# Reading a nanobody interface on PilX

How can a binder grip a surface with few large side chains? This site on the N-terminal domain-containing type 4 fimbrial biogenesis protein PilX, from a Deltaproteobacteria bacterium, consisted largely of alanine and polar residues in strands and loops. Such a surface offers modest nonpolar patches and hydrogen-bonding groups that water can also satisfy. All structures and binding outcomes below were computed, not measured.

Target: MTAIGLLSIVLLGTAVGADRATRFTEYSKTAATALTLVQDESEQLMAAAAGSAALAAGAHGDASNPITSTGAAGGTYTRTWTVTSNSPTAGLLSINVQVAWNLYGSDYNVNQVVIRCTSAC

Starting nanobody: QVQLQESGGGLVQPGGSLRLSCAASGSTSGILNMGWYRQVPGKERELVATITSNGSPYFADSARGRFTISRGNAKNTVYLQMNNLKPEDTAVYYCWSLSVLPTPQQTWGQGTQVTVSS

Co-folded model of the target and the binder:
């Protein structure tokens, strides 16, 4: 193998390794952000008054979607939640909160399920 | 796919009013949000107002107080009432929708010109 051939293999290997590390770092940052946004909405839904519109059965989302890392308009995250009444049993709401985003052409999401009483327990 | 059809743009004097309409067709059952963005040539498209399927509105600061947004029967139509229009409101206004099934996707209309000029 020539010195040029060895150098080419090393440079290609180094470039691939740096690219993969950069993409993993960006995924970790965006996933941490997405999880924070999920947790923020879950906490708000757990604290919401009984009968609030955000707790009606069915699909919901932030009016300002797509949102930033702080939940403001003009970002790249889509935050939605689905409310299932009488789940897992009568008198409870099961709420799946999702944040979705696209990074490097790939779609990602994180989800959290929380359960609360429909009204006072 | 969702398809958006806009109407209602035009020329108006300062202080005047316009009402923009947008109808969604196609695979509309997954639409969560609809709304309006605008774009001045040479600048990025900016949010004006959005509304969720259950009627919760959101307004950019420039629109709050002057514009109202509503969603029509069956939630497939969105209206933007623009009052007290100013020359800086001159832009191409795009209807926008956010569908969340199977994955979140944004859809844009063709744009309608709004011109505010004396």
């Amino acid at each position: 193998m020539t010195a040029i051939g060895l150098l080419s293999i090393v440079l290609l290997g180094t470039a691939v390794g740096a690219d993969r590390a950069t993409r993993f770092t960006e995924y970790s940052k965006t996933a941490a952000t997405a999880l924070t946004l999920v947790q923020d909405e879950s906490e708000q839904l757990m604290a919401a008054a009984a009968g609030s519109a955000a707790l009606a059965a069915g699909a919901h989302g932030d009016a300002s979607n797509p949102i930033t890392s702080t939940g403001a308009a003009g970002g790249t995250y889509t935050r939605t939640w689905t409310v299932t009444s009488n789940s897992p049993t009568a008198g409870l709401l099961s709420i799946n909160v999702q944040v979705a985003w696209n990074l490097y052409g790939s779609d990602y999401n994180v989800n959290q399920v929380v359960i609360r009483c429909t009204s006072a327990c | 796919q969702v398809q958006l059809q806009e109407s209602g743009g035009g020329l108006v004097q300062p202080g005047g009013s316009l009402r923009l309409s947008c109808a969604a067709s196609g695979s509309t059952s997954g639409i969560l949000n609809m709304g309006w963005y605008r774009q001045v040539p040479g600048k990025e498209r900016e949010l004006v107002a959005t509304i969720t399927s259950n009627g919760s509105p959101y307004f950019a600061d420039s629109a709050r107080g002057r514009f109202t947004i509503s969603r029509g029967n069956a939630k497939n139509t969105v209206y933007l009432q623009m009052n007290n229009l100013k020359p800086e409101d001159t832009a191409v206004y795009y209807c926008w929708s956010l569908s969340v099934l199977p994955t979140p996707q944004q859809t844009w209309g063709q744009g309608t010109q709004v011109t505010v000029s004396s």

Numbering runs sequentially along each chain, not by an antibody scheme. Every change was made to the binder, on the running best.

## 1. Ser53→Arg

The predicted affinity conferred by Ser53→Arg trailed that of the starting design. Ser53, in CDR2, had made no steady target contact, and the mutant could not be placed reliably. No lost contact explained the decline.

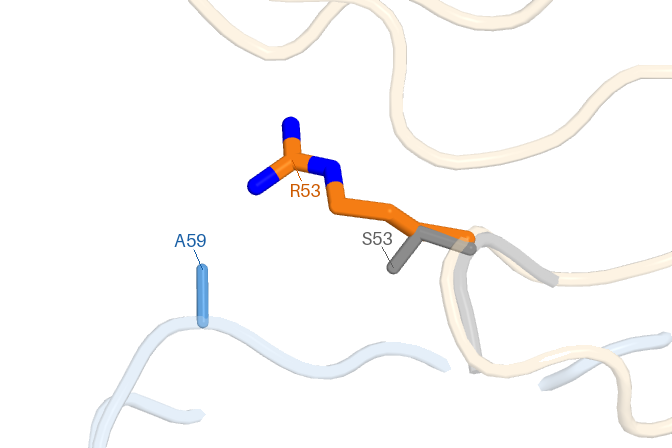
Ser53→Arg near target Ala59, with the old side chain gray, the new one orange and target residues blue. The close-ups each come from a single predicted structure, whose polar contacts are dashed; some don't hold up in repeat predictions, and the text doesn't count them.

## 2. Tyr58→Asn + Gln106→Gly

Tyr58→Asn + Gln106→Gly sharply decreased predicted affinity. Tyr58 of CDR2 had rested against target Ala63, Ser64 and Ala73, while Gln106 of CDR3 only grazed target Pro66. The binding mode became uncertain. Losing the broad ring was the likelier cause, though neither change was tested alone.

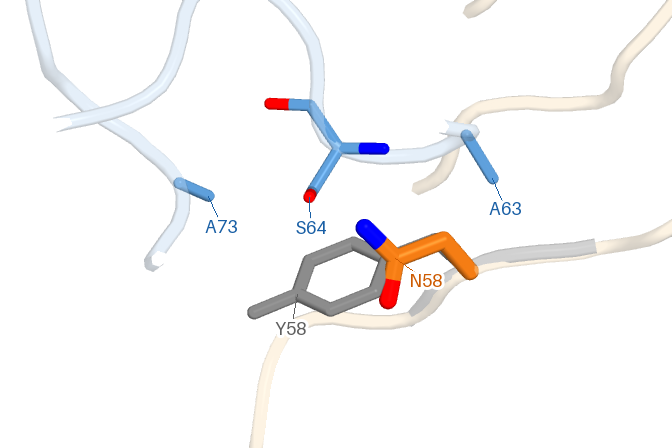
Tyr58→Asn, laid onto the earlier pose, with target Ala63, Ser64 and Ala73.

## 3. Thr50→Ala + Tyr58→Leu + Leu98→Asn

In silico, Thr50→Ala + Tyr58→Leu + Leu98→Asn looked like a major downgrade. Thr50 of CDR2 had hydrogen-bonded to the backbone of target Ala63, which alanine's side chain cannot do. Tyr58's ring and CDR3 Leu98's packing against target Asn65 were disturbed too, and no dependable pose remained.

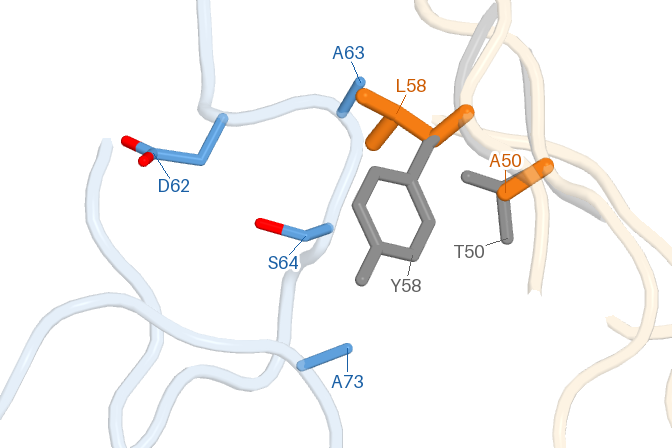
Thr50→Ala and Tyr58→Leu, laid onto the earlier pose, with target Asp62, Ala63, Ser64 and Ala73.

## 4. Leu101→Gly

The Leu101→Gly mutant's affinity was estimated to be higher than that of the running best, and the change was kept. Leu101 of CDR3 had lacked a steady contact, and glycine only brushed target Gln98. Its neighbors gained more: the Pro102 backbone hydrogen-bonded to target Asn109, and Thr103 settled against target Asp107. Glycine's flexibility probably let the loop approach the target's strands.

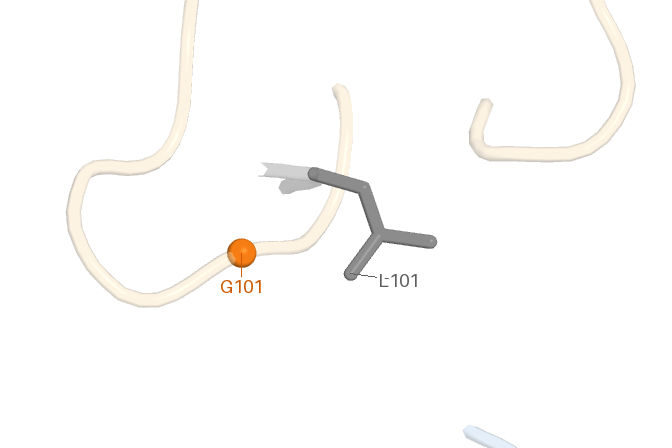
Leu101→Gly, with no target residue close enough to be drawn.

## 5. Leu32→Trp

Following Leu32→Trp, the modelled complex was far less stable. Leu32 of CDR1 had nestled against target Ala59, His60, Gly61 and Thr80. With tryptophan no convincing arrangement emerged, suggesting that the rigid double ring was too large for this spot.

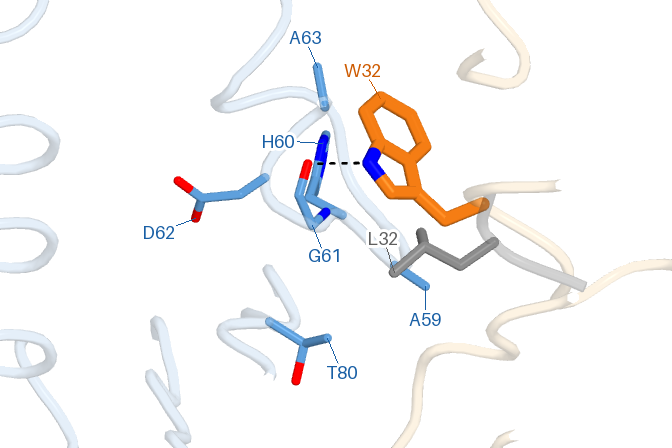
Leu32→Trp among target Ala59, His60, Gly61 and Thr80.

## 6. Asn33→Lys + Ser53→Thr + Val100→Thr

The predicted affinity conferred by Asn33→Lys + Ser53→Thr + Val100→Thr fell far below that of the running best. Asn33 of CDR1 had hydrogen-bonded to the backbone of target Asp62, whereas Ser53 and CDR3 Val100 only skimmed target Ala59. The pose became unreliable, perhaps because long lysine could not reproduce the short amide's geometry.

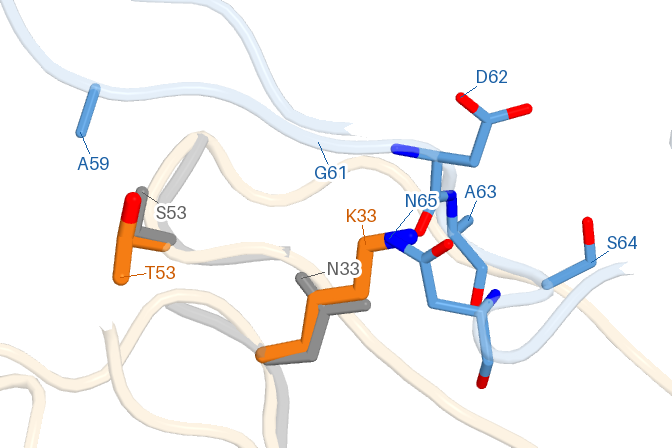
Asn33→Lys and Ser53→Thr, laid onto the earlier pose, with target Ala59 and Asp62.

## 7. Tyr58→Arg + Gly101→Ser

Tyr58→Arg + Gly101→Ser greatly decreased expected affinity, leaving no trustworthy pose. A flexible cation replaced the ring lying on target Ala63, Ser64 and Ala73, and serine may have restricted the loop near target Gln98. Either could have been responsible.

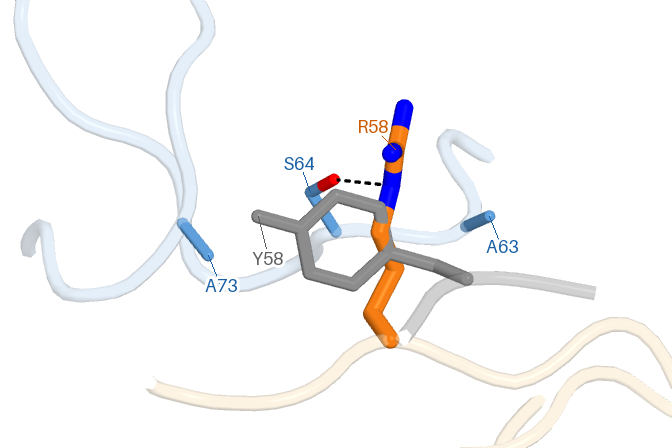
Tyr58→Arg with target Ala63, Ser64 and Ala73.

## 8. Thr50→Arg + Leu98→Ile

Computationally, Thr50→Arg + Leu98→Ile looked like a severe downgrade. Thr50 had bonded to the backbone of target Ala63, and Leu98 had lain against target Asn65 and Thr78. The mutant's placement was unresolved. Arginine's size and charge, or isoleucine's branching near the backbone, may have spoiled the fit.

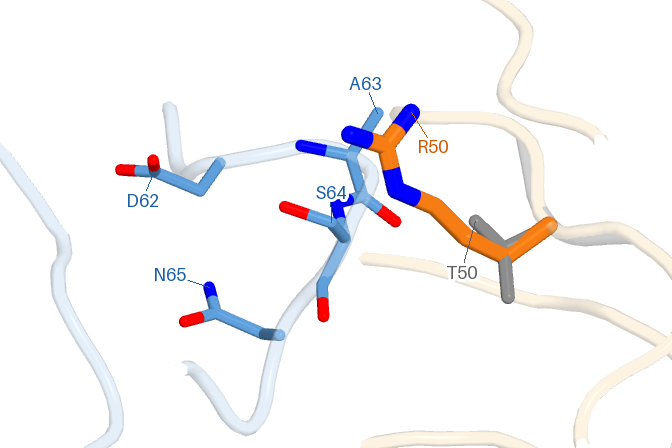
Thr50→Arg, laid onto the earlier pose, with target Asp62, Ala63, Ser64 and Asn65.

## 9. Trp96→Gly

The Trp96→Gly mutant's affinity was estimated to be much lower than that of the running best. Trp96, at the base of CDR3, had only light contact with target Asn65 and Pro66, yet without it no clear pose was found. The ring may have supported the binder's own structure.

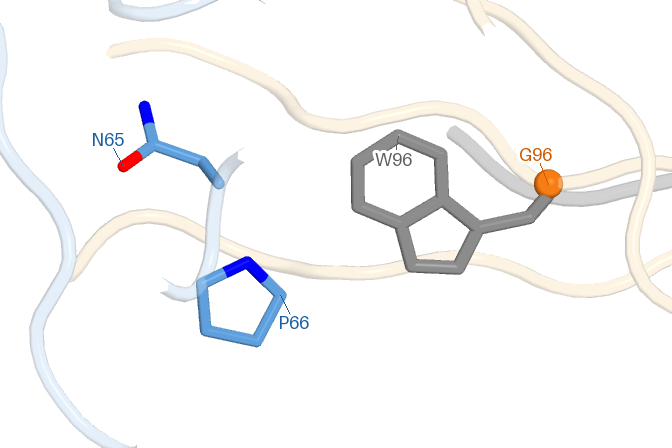
Trp96→Gly beside target Asn65 and Pro66.

## 10. Thr50→Gln + Thr103→Ile

Following Thr50→Gln + Thr103→Ile, the modelled complex was more stable, and both changes were carried forward. Where Thr50 had bonded to the backbone of target Ala63, the longer Gln50 lay along Ala63 and Ser64 and bonded to the backbone of Asn65. Ile103 retained the packing against target Asp107. Binder Val100 also closed onto target Ala59, and the Gly101 backbone bonded to target Gln98. A neutral amide plausibly suited the loop's exposed backbone, but the credit belonged to the pair.

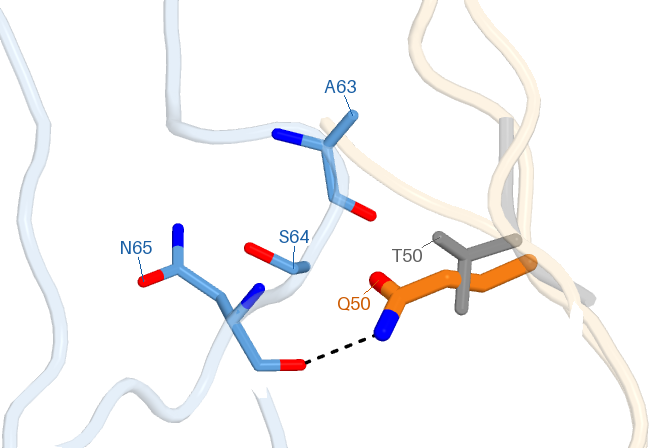
Thr50→Gln with target Ala63, Ser64 and Asn65.

## 11. Thr52→Ser

The predicted affinity conferred by Thr52→Ser trailed that of the running best. Thr52 of CDR2 had pressed against target Ala63, but serine merely grazed target Gly61. Binder Ser53 gained a hydrogen bond to the backbone of target Ala59, which apparently did not make up for the lost methyl group.

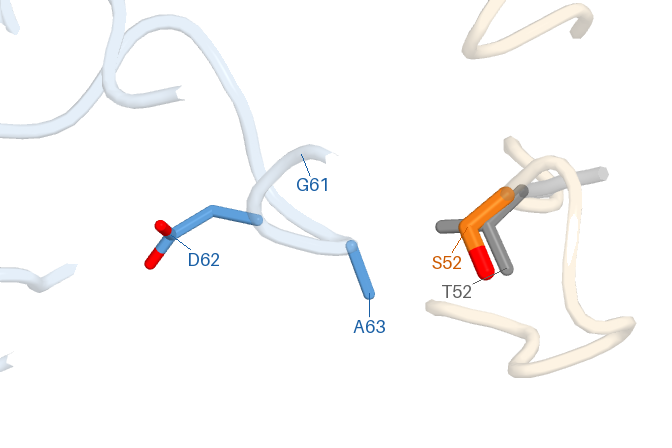
Thr52→Ser with target Gly61, Asp62 and Ala63.

## 12. Tyr58→Phe + Gly101→Tyr

Tyr58→Phe + Gly101→Tyr steeply decreased predicted affinity, and the binding mode was left undefined. Phenylalanine kept the ring that had covered target Ala63, Ser64 and Ala73, dropping only its hydroxyl. Tyrosine added bulk where the Gly101 backbone had bonded to target Gln98. That seemed the more disruptive change, although it was not isolated.

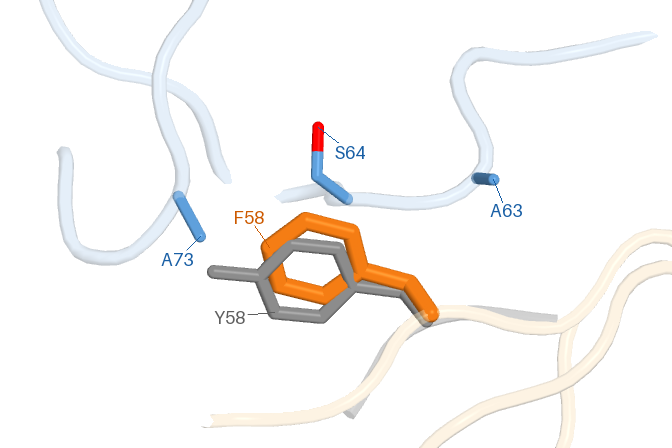
Tyr58→Phe with target Ala63, Ser64 and Ala73.

## 13. Ser53→Phe

In silico, Ser53→Phe looked like a wash and was not kept. Serine had lightly touched target Ala59, and phenylalanine found no steady partner. Bulk alone therefore seemed unlikely to explain the earlier arginine result.

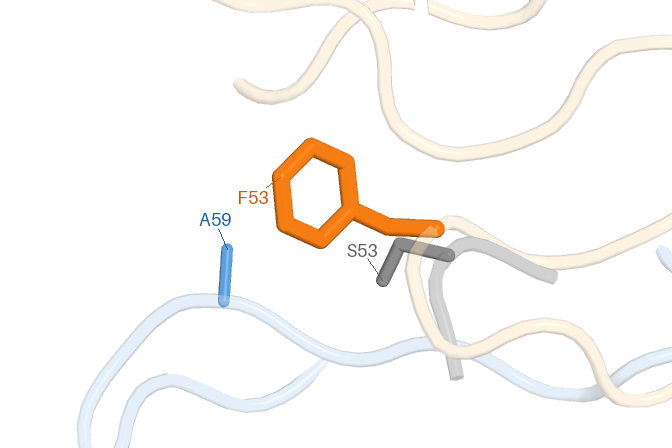
Ser53→Phe near target Ala59.

## 14. Asn54→Phe + Ser56→Ile + Ser99→Thr

Affinity with Asn54→Phe + Ser56→Ile + Ser99→Thr was estimated to be higher than that of the running best, and all three were kept. In CDR2, Asn54 had just reached target Ala53, whereas Phe54 leaned on target Ala56 and His60. Binder position 56 still only brushed target Ala63, and position 99 in CDR3 still had no steady contact. The new aromatic packing was the likeliest, though unproven, source of the gain.

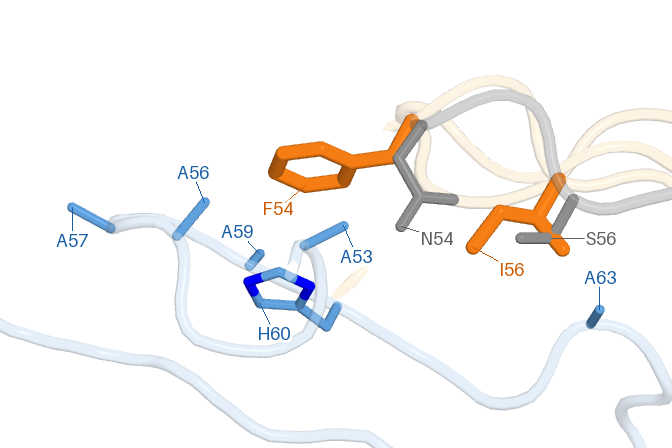
Asn54→Phe and Ser56→Ile with target Ala53, Ala56, His60 and Ala63.

## 15. Leu32→Ile + Asn33→Trp + Leu98→Phe

Following Leu32→Ile + Asn33→Trp + Leu98→Phe, the modelled complex was much less stable. Leu32 had fitted against target Ala59, His60 and Thr80, Asn33 had bonded to the backbone of target Asp62, and Leu98 had met target Asn65 and Thr78. No credible pose survived, possibly because two new rings crowded the surface.

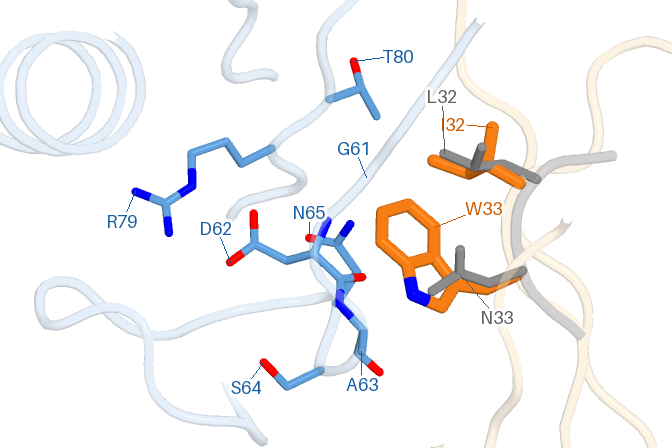
Leu32→Ile and Asn33→Trp, laid onto the earlier pose, with target Gly61, Asp62 and Thr80.

## 16. Ile56→Gly + Val100→Leu

The predicted affinity conferred by Ile56→Gly + Val100→Leu lagged far behind that of the running best. Gly56 still skimmed target Ala63 and Leu100 still rested on target Ala59, but the Gly101 backbone lost its bond to target Gln98. Leucine may have shifted CDR3, or glycine loosened CDR2; the contacts only partly explained so large a drop.

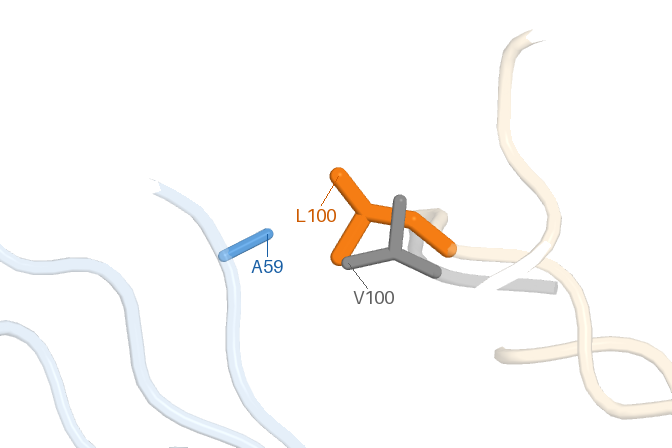
Val100→Leu beside target Ala59.

## What this target wants from a binder

Mutant 14 was the overall best, combining Thr50→Gln + Asn54→Phe + Ser56→Ile + Ser99→Thr + Leu101→Gly + Thr103→Ile. Its predicted binding was far better than the starting design's, although its interface was modelled with only moderate confidence.

Final nanobody: QVQLQESGGGLVQPGGSLRLSCAASGSTSGILNMGWYRQVPGKERELVAQITSFGIPYFADSARGRFTISRGNAKNTVYLQMNNLKPEDTAVYYCWSLTVGPIPQQTWGQGTQVTVSS

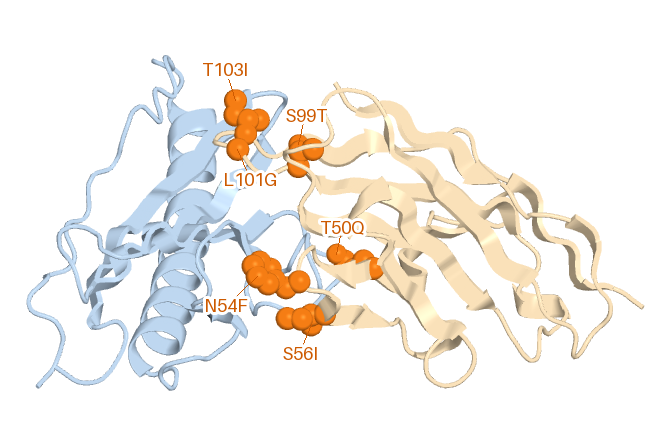
The final complex, with the target pale blue, the binder pale orange and side chains that differ from the start as orange spheres.

The predictions favored neutral amides facing the target's loop backbone: binder Asn33 bonded to Asp62, and Gln50 to both Ala63 and Asn65 in the final model. Around them, they favored well-fitted packing: binder Leu32 on target Ala59, His60 and Thr80, Thr52 on Ala63, Phe54 on Ala56 and His60, and Tyr58 on Ala63, Ser64 and Ala73.

In CDR3, they favored glycine at 101, with the backbones of binder Gly101 and Pro102 bonding to target Gln98 and Asn109. Nonpolar side chains completed the surface: binder Leu98 on target Asn65 and Thr78, Val100 on Ala59, Ile103 on Asp107, and Pro104 on Thr78 and Ala100.

Single changes argued against tryptophan at binder position 32, serine at 52, arginine at 53 and glycine at 96. Every mutant that added a positive charge or replaced Asn33, Tyr58 or Leu98 was also predicted to bind worse, but nearly all carried several changes, so those warnings were less certain.